The target is a DUF995 domain-containing protein from Hyphomicrobiales.

Target sequence: MMMKNSVSPYFASRLGKNCAPIMAALVGAMLTSSNAMAEDLACGTPETGQERLSLRLPENVRPMTAVELHELYRDKSWKWCDGAAYMQDKGRVFKGWSGSGDRASWADGHWTVANSGKLCFEADWHVKSGPTGGTTCFLHMTDGQTIYQRKEPTGGWYVFKHSEAQDNDEISKLVPEDLASEKIKGIRNQ

Starting binder: NDDDDFGGLSAFRRHFINTPDERRAYRLLKAAGASDDDIFLFIVKYDYELPKLSDDEVLELFRRFR

Predicted structure:
């Protein structure tokens, strides 16, 4: 019998067969089961697969300006089901968190925007093994209607915002509230 | 190429380490037994260097990181 790398949440369906109902249910759940994904769906569907596709940009795009990026990100949280990043305008503070329970982590630092179309987070990440600092940047190009984004240094381009709103637009993950400060207090008080 | 390859990483962390070079580094280090936390921190620190490094150089840099 071929072993699957059965870890964690996708736990992806499909197998299953066996002498024990438990084994059939757990292993066969991959055939049908997206049970590991049920809690991920509580806050929306991740776009990680589509975000990995590299698009060819139209010829008429330009970098977003620092002013455009500032308006887009200021006082908003970039939200996922298991994490968020808050871009506080006062002091250009970056606050982030990810995960739950004993795997929860948090970050603090600053965010910057530039006329090159670049948004950067310079932050310390705090996990059980101790903090590590680093810089994470995303580039933005636009034709005035569509926004394209990629992660530096070698990420491919994907659509951040379509010219006509779509349910899976990345921009819909930006919400005008602080989804980080209270969560971080909770993580740090554990 | 599945999200399953990133099994221990949150959806948030996967968005922050999603370039081809970062995915390559994650797979290498995971196969070498590194924890997801250590891999995440390593990539956050060295993501601009990864395109310049061979697999062996990534593994060696990680050993010095930890």
């Amino acid at each position: 019998m071929m072993m699957k790398n059965s870890v964690s949440p996708y736990f992806a369906s499909r197998l299953g067969k066996n002498c024990a109902p438990i084994m059939a249910a757990l292993v066969g759940a991959m055939l049908t089961s997206s049970n590991a994904m049920a809690e991920d769906l509580a806050c929306g569907t991740p776009e990680t697969g589509q975000e990995r596709l590299s698009l060819r940009l139209p010829e008429n795009v330009r970098p977003m300006t620092a002013v455009e990026l500032h308006e887009l990100y200021r006082d908003k949280s970039w939200k996922w089901c298991d994490g968020a990043a808050y871009m506080q305008d006062k002091g250009r503070v970056f606050k982030g968190w990810s995960g739950s329970g004993d795997r929860a982590s948090w970050a603090d630092g600053h965010w910057t925007v530039a006329n090159s179309g670049k948004l950067c987070f310079e932050a310390d990440w705090h996990v059980k093994s101790g903090p590590t600092g680093g810089t994470t940047c995303f580039l933005h190009m636009t034709d005035g209607q569509t926004i394209y984004q990629r992660k530096e240094p070698t990420g491919g381009w994907y659509v951040f915002k379509h010219s006509e709103a779509q349910d899976n637009d990345e921009i819909s993950k930006l919400v005008p509230e602080d989804l980080a400060s209270e969560k971080i207090k909770g993580i740090r008080n554990q | 190429n599945d999200d399953d390859d990133f099994g221990g990483l949150s959806a948030f962390r996967r968005h922050f380490i999603n370039t081809p070079d970062e995915r390559r580094a994650y797979r290498l280090l995971k196969a070498a037994g590194a924890s997801d936390d250590d891999i995440f921190l390593f990539i956050v620190k060295y993501d601009y260097e990864l395109p310049k490094l061979s697999d062996d150089e990534v593994l060696e840099l990680f050993r010095r990181f930890r």

Every structure and outcome here is a computed prediction, not a laboratory measurement.

The first mutant changes D to G at position 5, a binder loop residue with no lasting target contact. This variant is predicted to bind more strongly than the starting design. G5 also stays clear of the target, though binder V44 now packs against target W125. The contacts do not explain how the distant mutation helps. It is kept, making this mutant the reference, the best design so far.

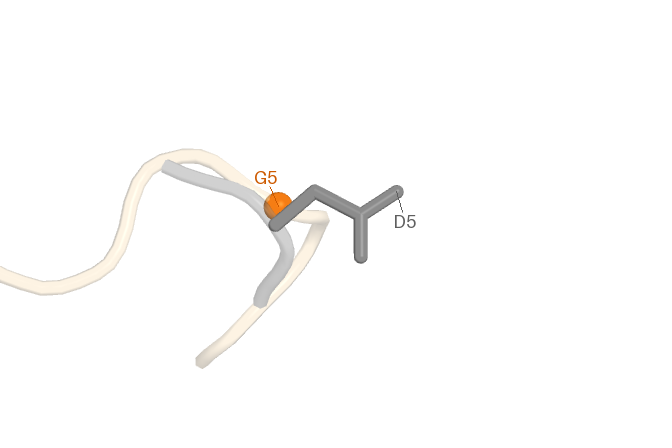
D to G at position 5, with the old side chain gray and the new one orange; target residues, blue in close-ups, are too distant to appear. Only one of the repeated predictions is pictured each time, with dashes for its possible hydrogen bonds; the text counts only contacts that most of the models share.

Next come F to E at position 16, F to D at position 40 and D to R at position 47. F16 packs against target F121 and T136, F40 against W125, and D47 forms a salt bridge with K151. Together, the mutations are predicted to reduce binding sharply, and no reliable pose emerges. Acids on aromatic surfaces and an arginine facing a lysine are all plausible causes, but cannot be separated.

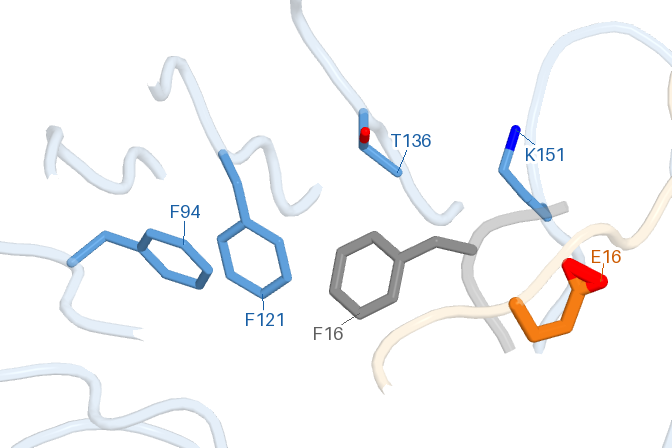
F to E at position 16, overlaid on the earlier pose, with target F94, F121, T136 and K151.

K to S at position 45 shortens a helix 3 side chain that rests on target T132. This is expected to make the binder bind much worse, with no dependable placement on the target. Lysine's long stem may support local packing, but so modest a contact hardly explains the size of the loss.

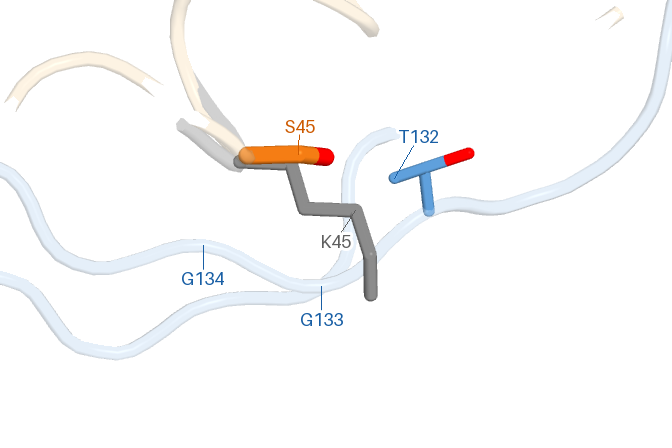
K to S at position 45, with target T132, G133 and G134.

Another mutant combines N to M at position 18, L to A at position 41 and Y to R at position 48. N18 hydrogen-bonds to target E51, L41 lies against W125, V127 and T132, and Y48 touches P153 and hydrogen-bonds to E152. The model predicts a large decrease in binding and cannot settle on a pose. Lost hydrophobic bulk, lost hydrogen bonds or both could be responsible.

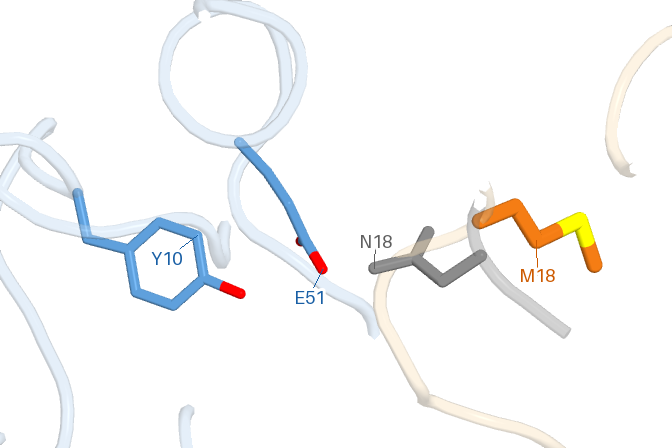
N to M at position 18, overlaid on the earlier pose, with target Y10 and E51.

R to E at position 13 comes with L to I at position 41 and F to W at position 65. R13 hydrogen-bonds to target S105, L41 covers W125, V127 and T132, and F65 grazes T132. The variant is predicted to bind less strongly. E13 and binder D37 gain salt bridges with target R103, but I41 misses W125, W65 makes no steady contact and binder Y48 leaves E152. The new charge pairs apparently do not repay the lost contacts.

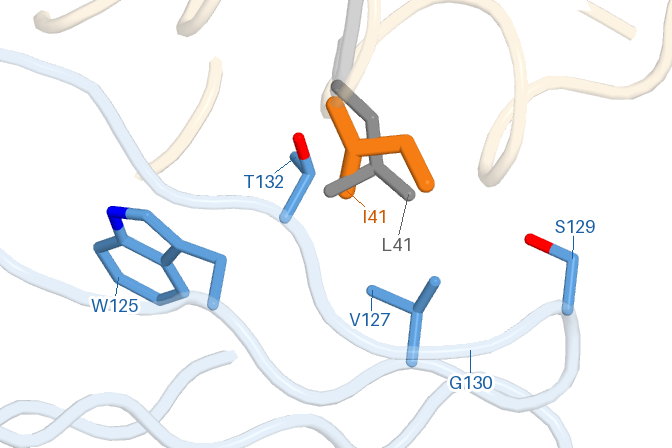
L to I at position 41, with target W125, V127, S129, G130 and T132.

The next mutations are D to E at position 38, L to M at position 41 and P to Y at position 51. D38 hydrogen-bonds to target S129, L41 has the same partners as before, and P51 sits against P153 and T154. The combination reduces predicted binding. M41 keeps leucine's contacts and adds P131, Y51 keeps proline's, and E38 loses the hydrogen bond. That loss may matter, as may replacing a rigid proline.

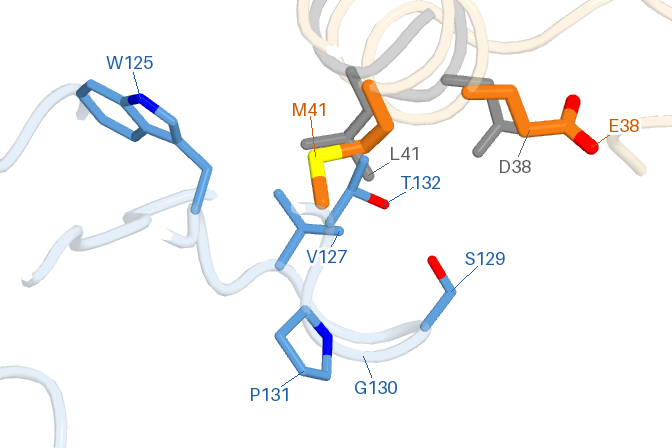
L to M at position 41 and D to E at position 38, with target W125, V127 and S129 through T132.

R to A at position 14, V to I at position 44 and D to S at position 47 follow together. R14 touches target P46, V44 packs against W125 and G134, and D47 pairs with K151. These are expected to make the binder bind much better. A14 loses contact, I44 keeps valine's partners, and S47 only brushes K151, E152 and P153. Isoleucine may fill the space beside W125 more fully, and alanine may stabilize helix 1, but neither is tested alone. All three enter the reference.

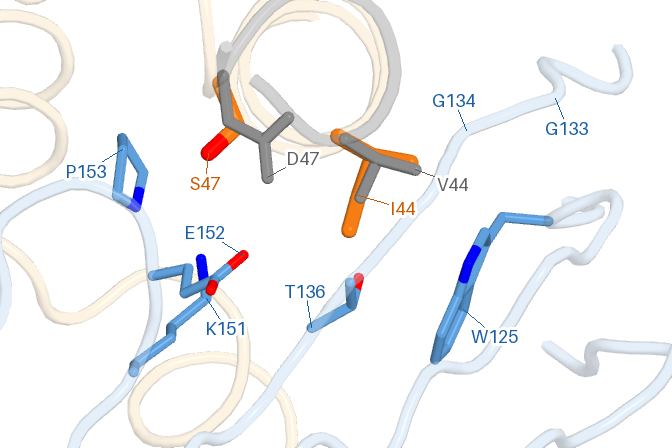
V to I at position 44 and D to S at position 47, with target W125, G133, G134, T136 and K151 through P153.

G to S at position 7 alters a loop residue that stays off the target. According to the model, binding is essentially unaffected. S7 finds no partner either, and binder F16 loses a contact with target W80 at no apparent cost. The reference stands.

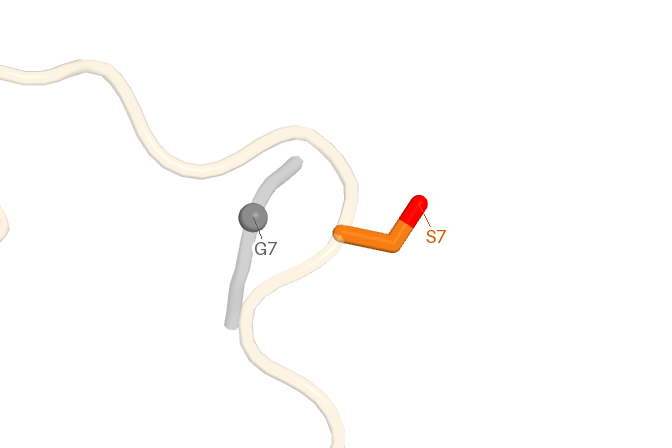
G to S at position 7, with no target residue near enough to draw.

In helix 1, F to Y at position 12 accompanies H to F at position 15. F12 nestles among target W80, G83, A84, A85, S98 and W125, its backbone hydrogen-bonding to D82, while H15 lies against W78, W80 and F138. This variant is expected to bind less strongly. The pose shifts, and F15 adds F121, but Y12 merely skims W80. Binder A11, R13 and F16 lose their links to D82, S105 and F121, respectively. The pocket may lack room for a hydroxyl, or F15 may displace the helix.

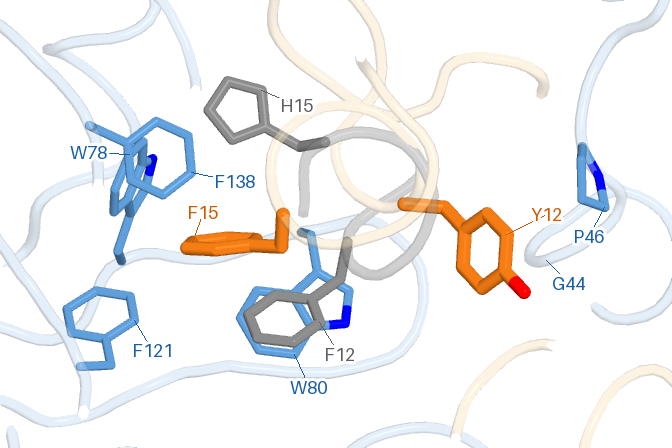
F to Y at position 12 and H to F at position 15, with the old binder overlaid on the new pose, near target W78, W80, F121 and F138.

R to M at position 13 and S to A at position 47 replace a hydrogen-bond donor to target S105 and a residue lightly touching K151, E152 and P153. The pair does not appreciably alter predicted binding. M13 grazes S98, S105 and V127, and A47 grazes P153, suggesting that the S105 hydrogen bond is dispensable. Neither mutation is kept.

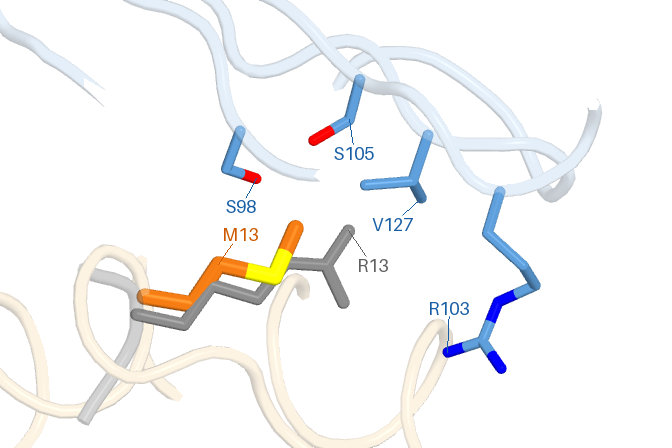
R to M at position 13, with target S98, R103, S105 and V127.

N to V at position 1 is paired with L to K at position 41. N1 brushes target Q50, and L41 packs against W125, V127 and T132. The binder is expected to bind about as before. V1 has no steady partner. K41 gives up W125 but retains V127 and T132, and hydrogen-bonds to S129 and the G130 backbone, which may compensate. Binder I44 also takes over the T132 contact from K45, so that contact alone seems not to be why K45 matters. The reference is unchanged.

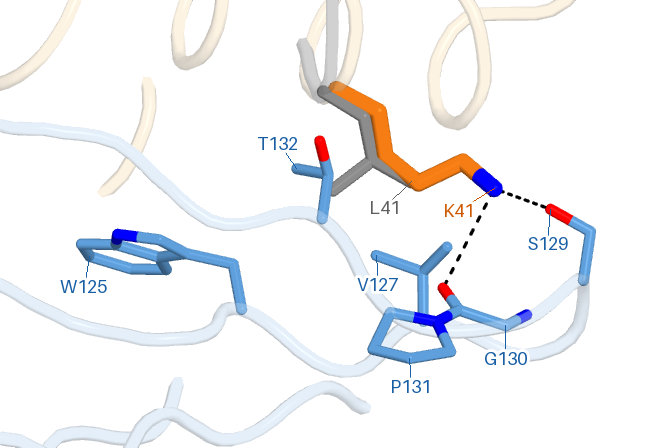
L to K at position 41, with target W125, V127 and S129 through T132.

Next are E to N at position 22, where the glutamate forms a salt bridge with target K151, and S to E at position 47, where the serine only skirts K151, E152 and P153. According to the model, they increase binding. N22 makes no lasting contact, while E47 takes over the salt bridge and packs against P153. The pose shifts: binder S10 gains D82 and F16 gains F138, while Y48 leaves E152 and P51 leaves P153. K151 may be better served from position 47, though the mutations are not tested separately. Both join the reference.

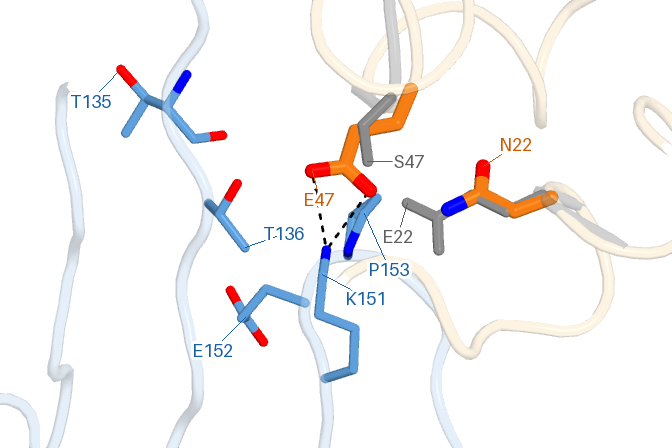
S to E at position 47 and E to N at position 22, with target T135, T136, K151, E152 and P153.

F to L at position 12 removes the ring from the pocket between target W80 and W125. The variant is predicted to bind about as strongly. L12 retains W80, G83, A84 and W125 but loses A85, S98 and the backbone bond to D82. New hydrogen bonds from binder R13 to S98 and H15 to Y158 may offset this. The pocket seems to accept a nonaromatic hydrophobe, but the reference keeps F12.

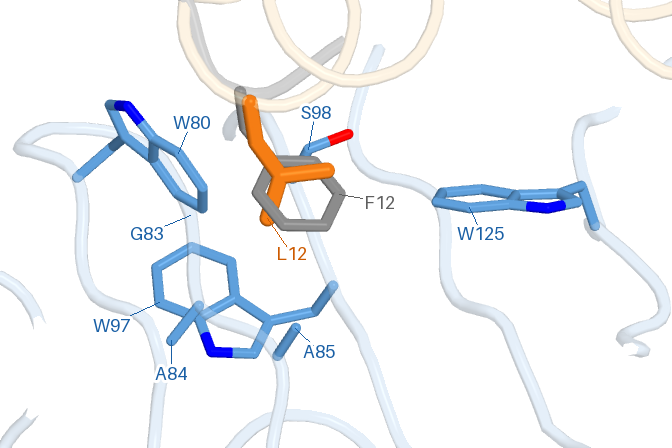
F to L at position 12, with target W80, G83, A84, A85, W97, S98 and W125.

A to F at position 11 enlarges a residue whose backbone hydrogen-bonds to target D82. This leaves predicted binding about the same. F11 preserves the bond and adds packing against target C43, G44, C81 and D82. These extra contacts may be too peripheral to help, and A11 stays.

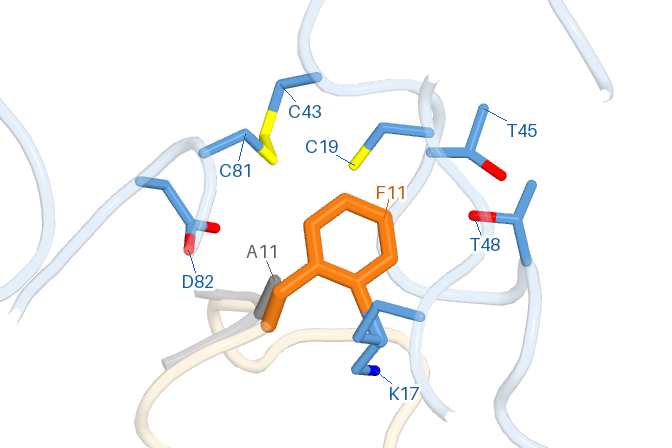
A to F at position 11, with nearby target residues including C43, C81 and D82.

G to S at position 8, R to A at position 13 and I to L at position 44 are combined. G8 grazes target R103, R13 hydrogen-bonds to S105, and I44 packs against W125 and G134. The binder is expected to bind worse. A13 loses contact, and L44 keeps only W125. The pose shifts as the backbones of binder S8 and L9 bond to R103, and those of A11 and F12 release D82. Losing that anchoring or isoleucine's fit could explain the decline.

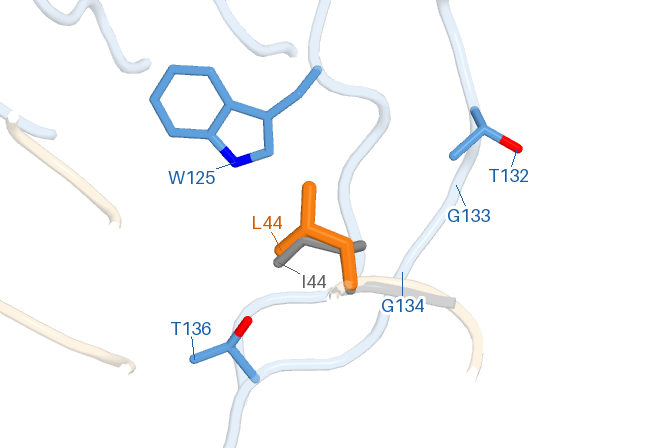
I to L at position 44, with target W125, T132, G133, G134 and T136.

The best design overall carries G5, A14, N22, I44 and E47. It is predicted to bind much better than the starting binder, with a confidently modelled interface.

Final binder: NDDDGFGGLSAFRAHFINTPDNRRAYRLLKAAGASDDDIFLFIIKYEYELPKLSDDEVLELFRRFR

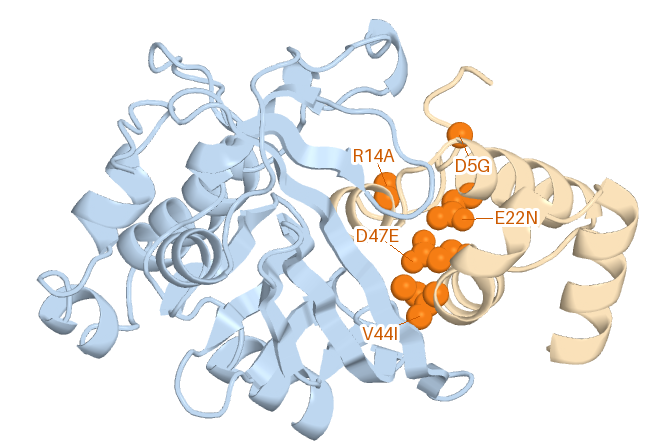
The final complex, with the target pale blue, the binder pale orange and the side chains that differ from the start as orange spheres.

The predictions favor hydrophobic coverage of the target's aromatic strands. Binder position 12 takes phenylalanine or leucine between target W80 and W125, beside backbone hydrogen bonds to D82. Binder H15 and F16 cover the patch around target W78, F121 and F138, while F40, L41 and I44 gather on W125. Lysine is tolerated at position 41, where it can reach polar partners. At the edges, the predictions favor keeping binder K45 and offering target K151 a glutamate from position 47.

The clearest thing to avoid is serine at position 45. Evidence from combined mutants also argues against acids at 16 and 40, arginine at 47, stripping bulk from 41 while replacing Y48, and pairing Y12 with F15. Extra peripheral contacts alone bring no predicted gain, and both mutants that pull the A11 backbone away from target D82 fare worse.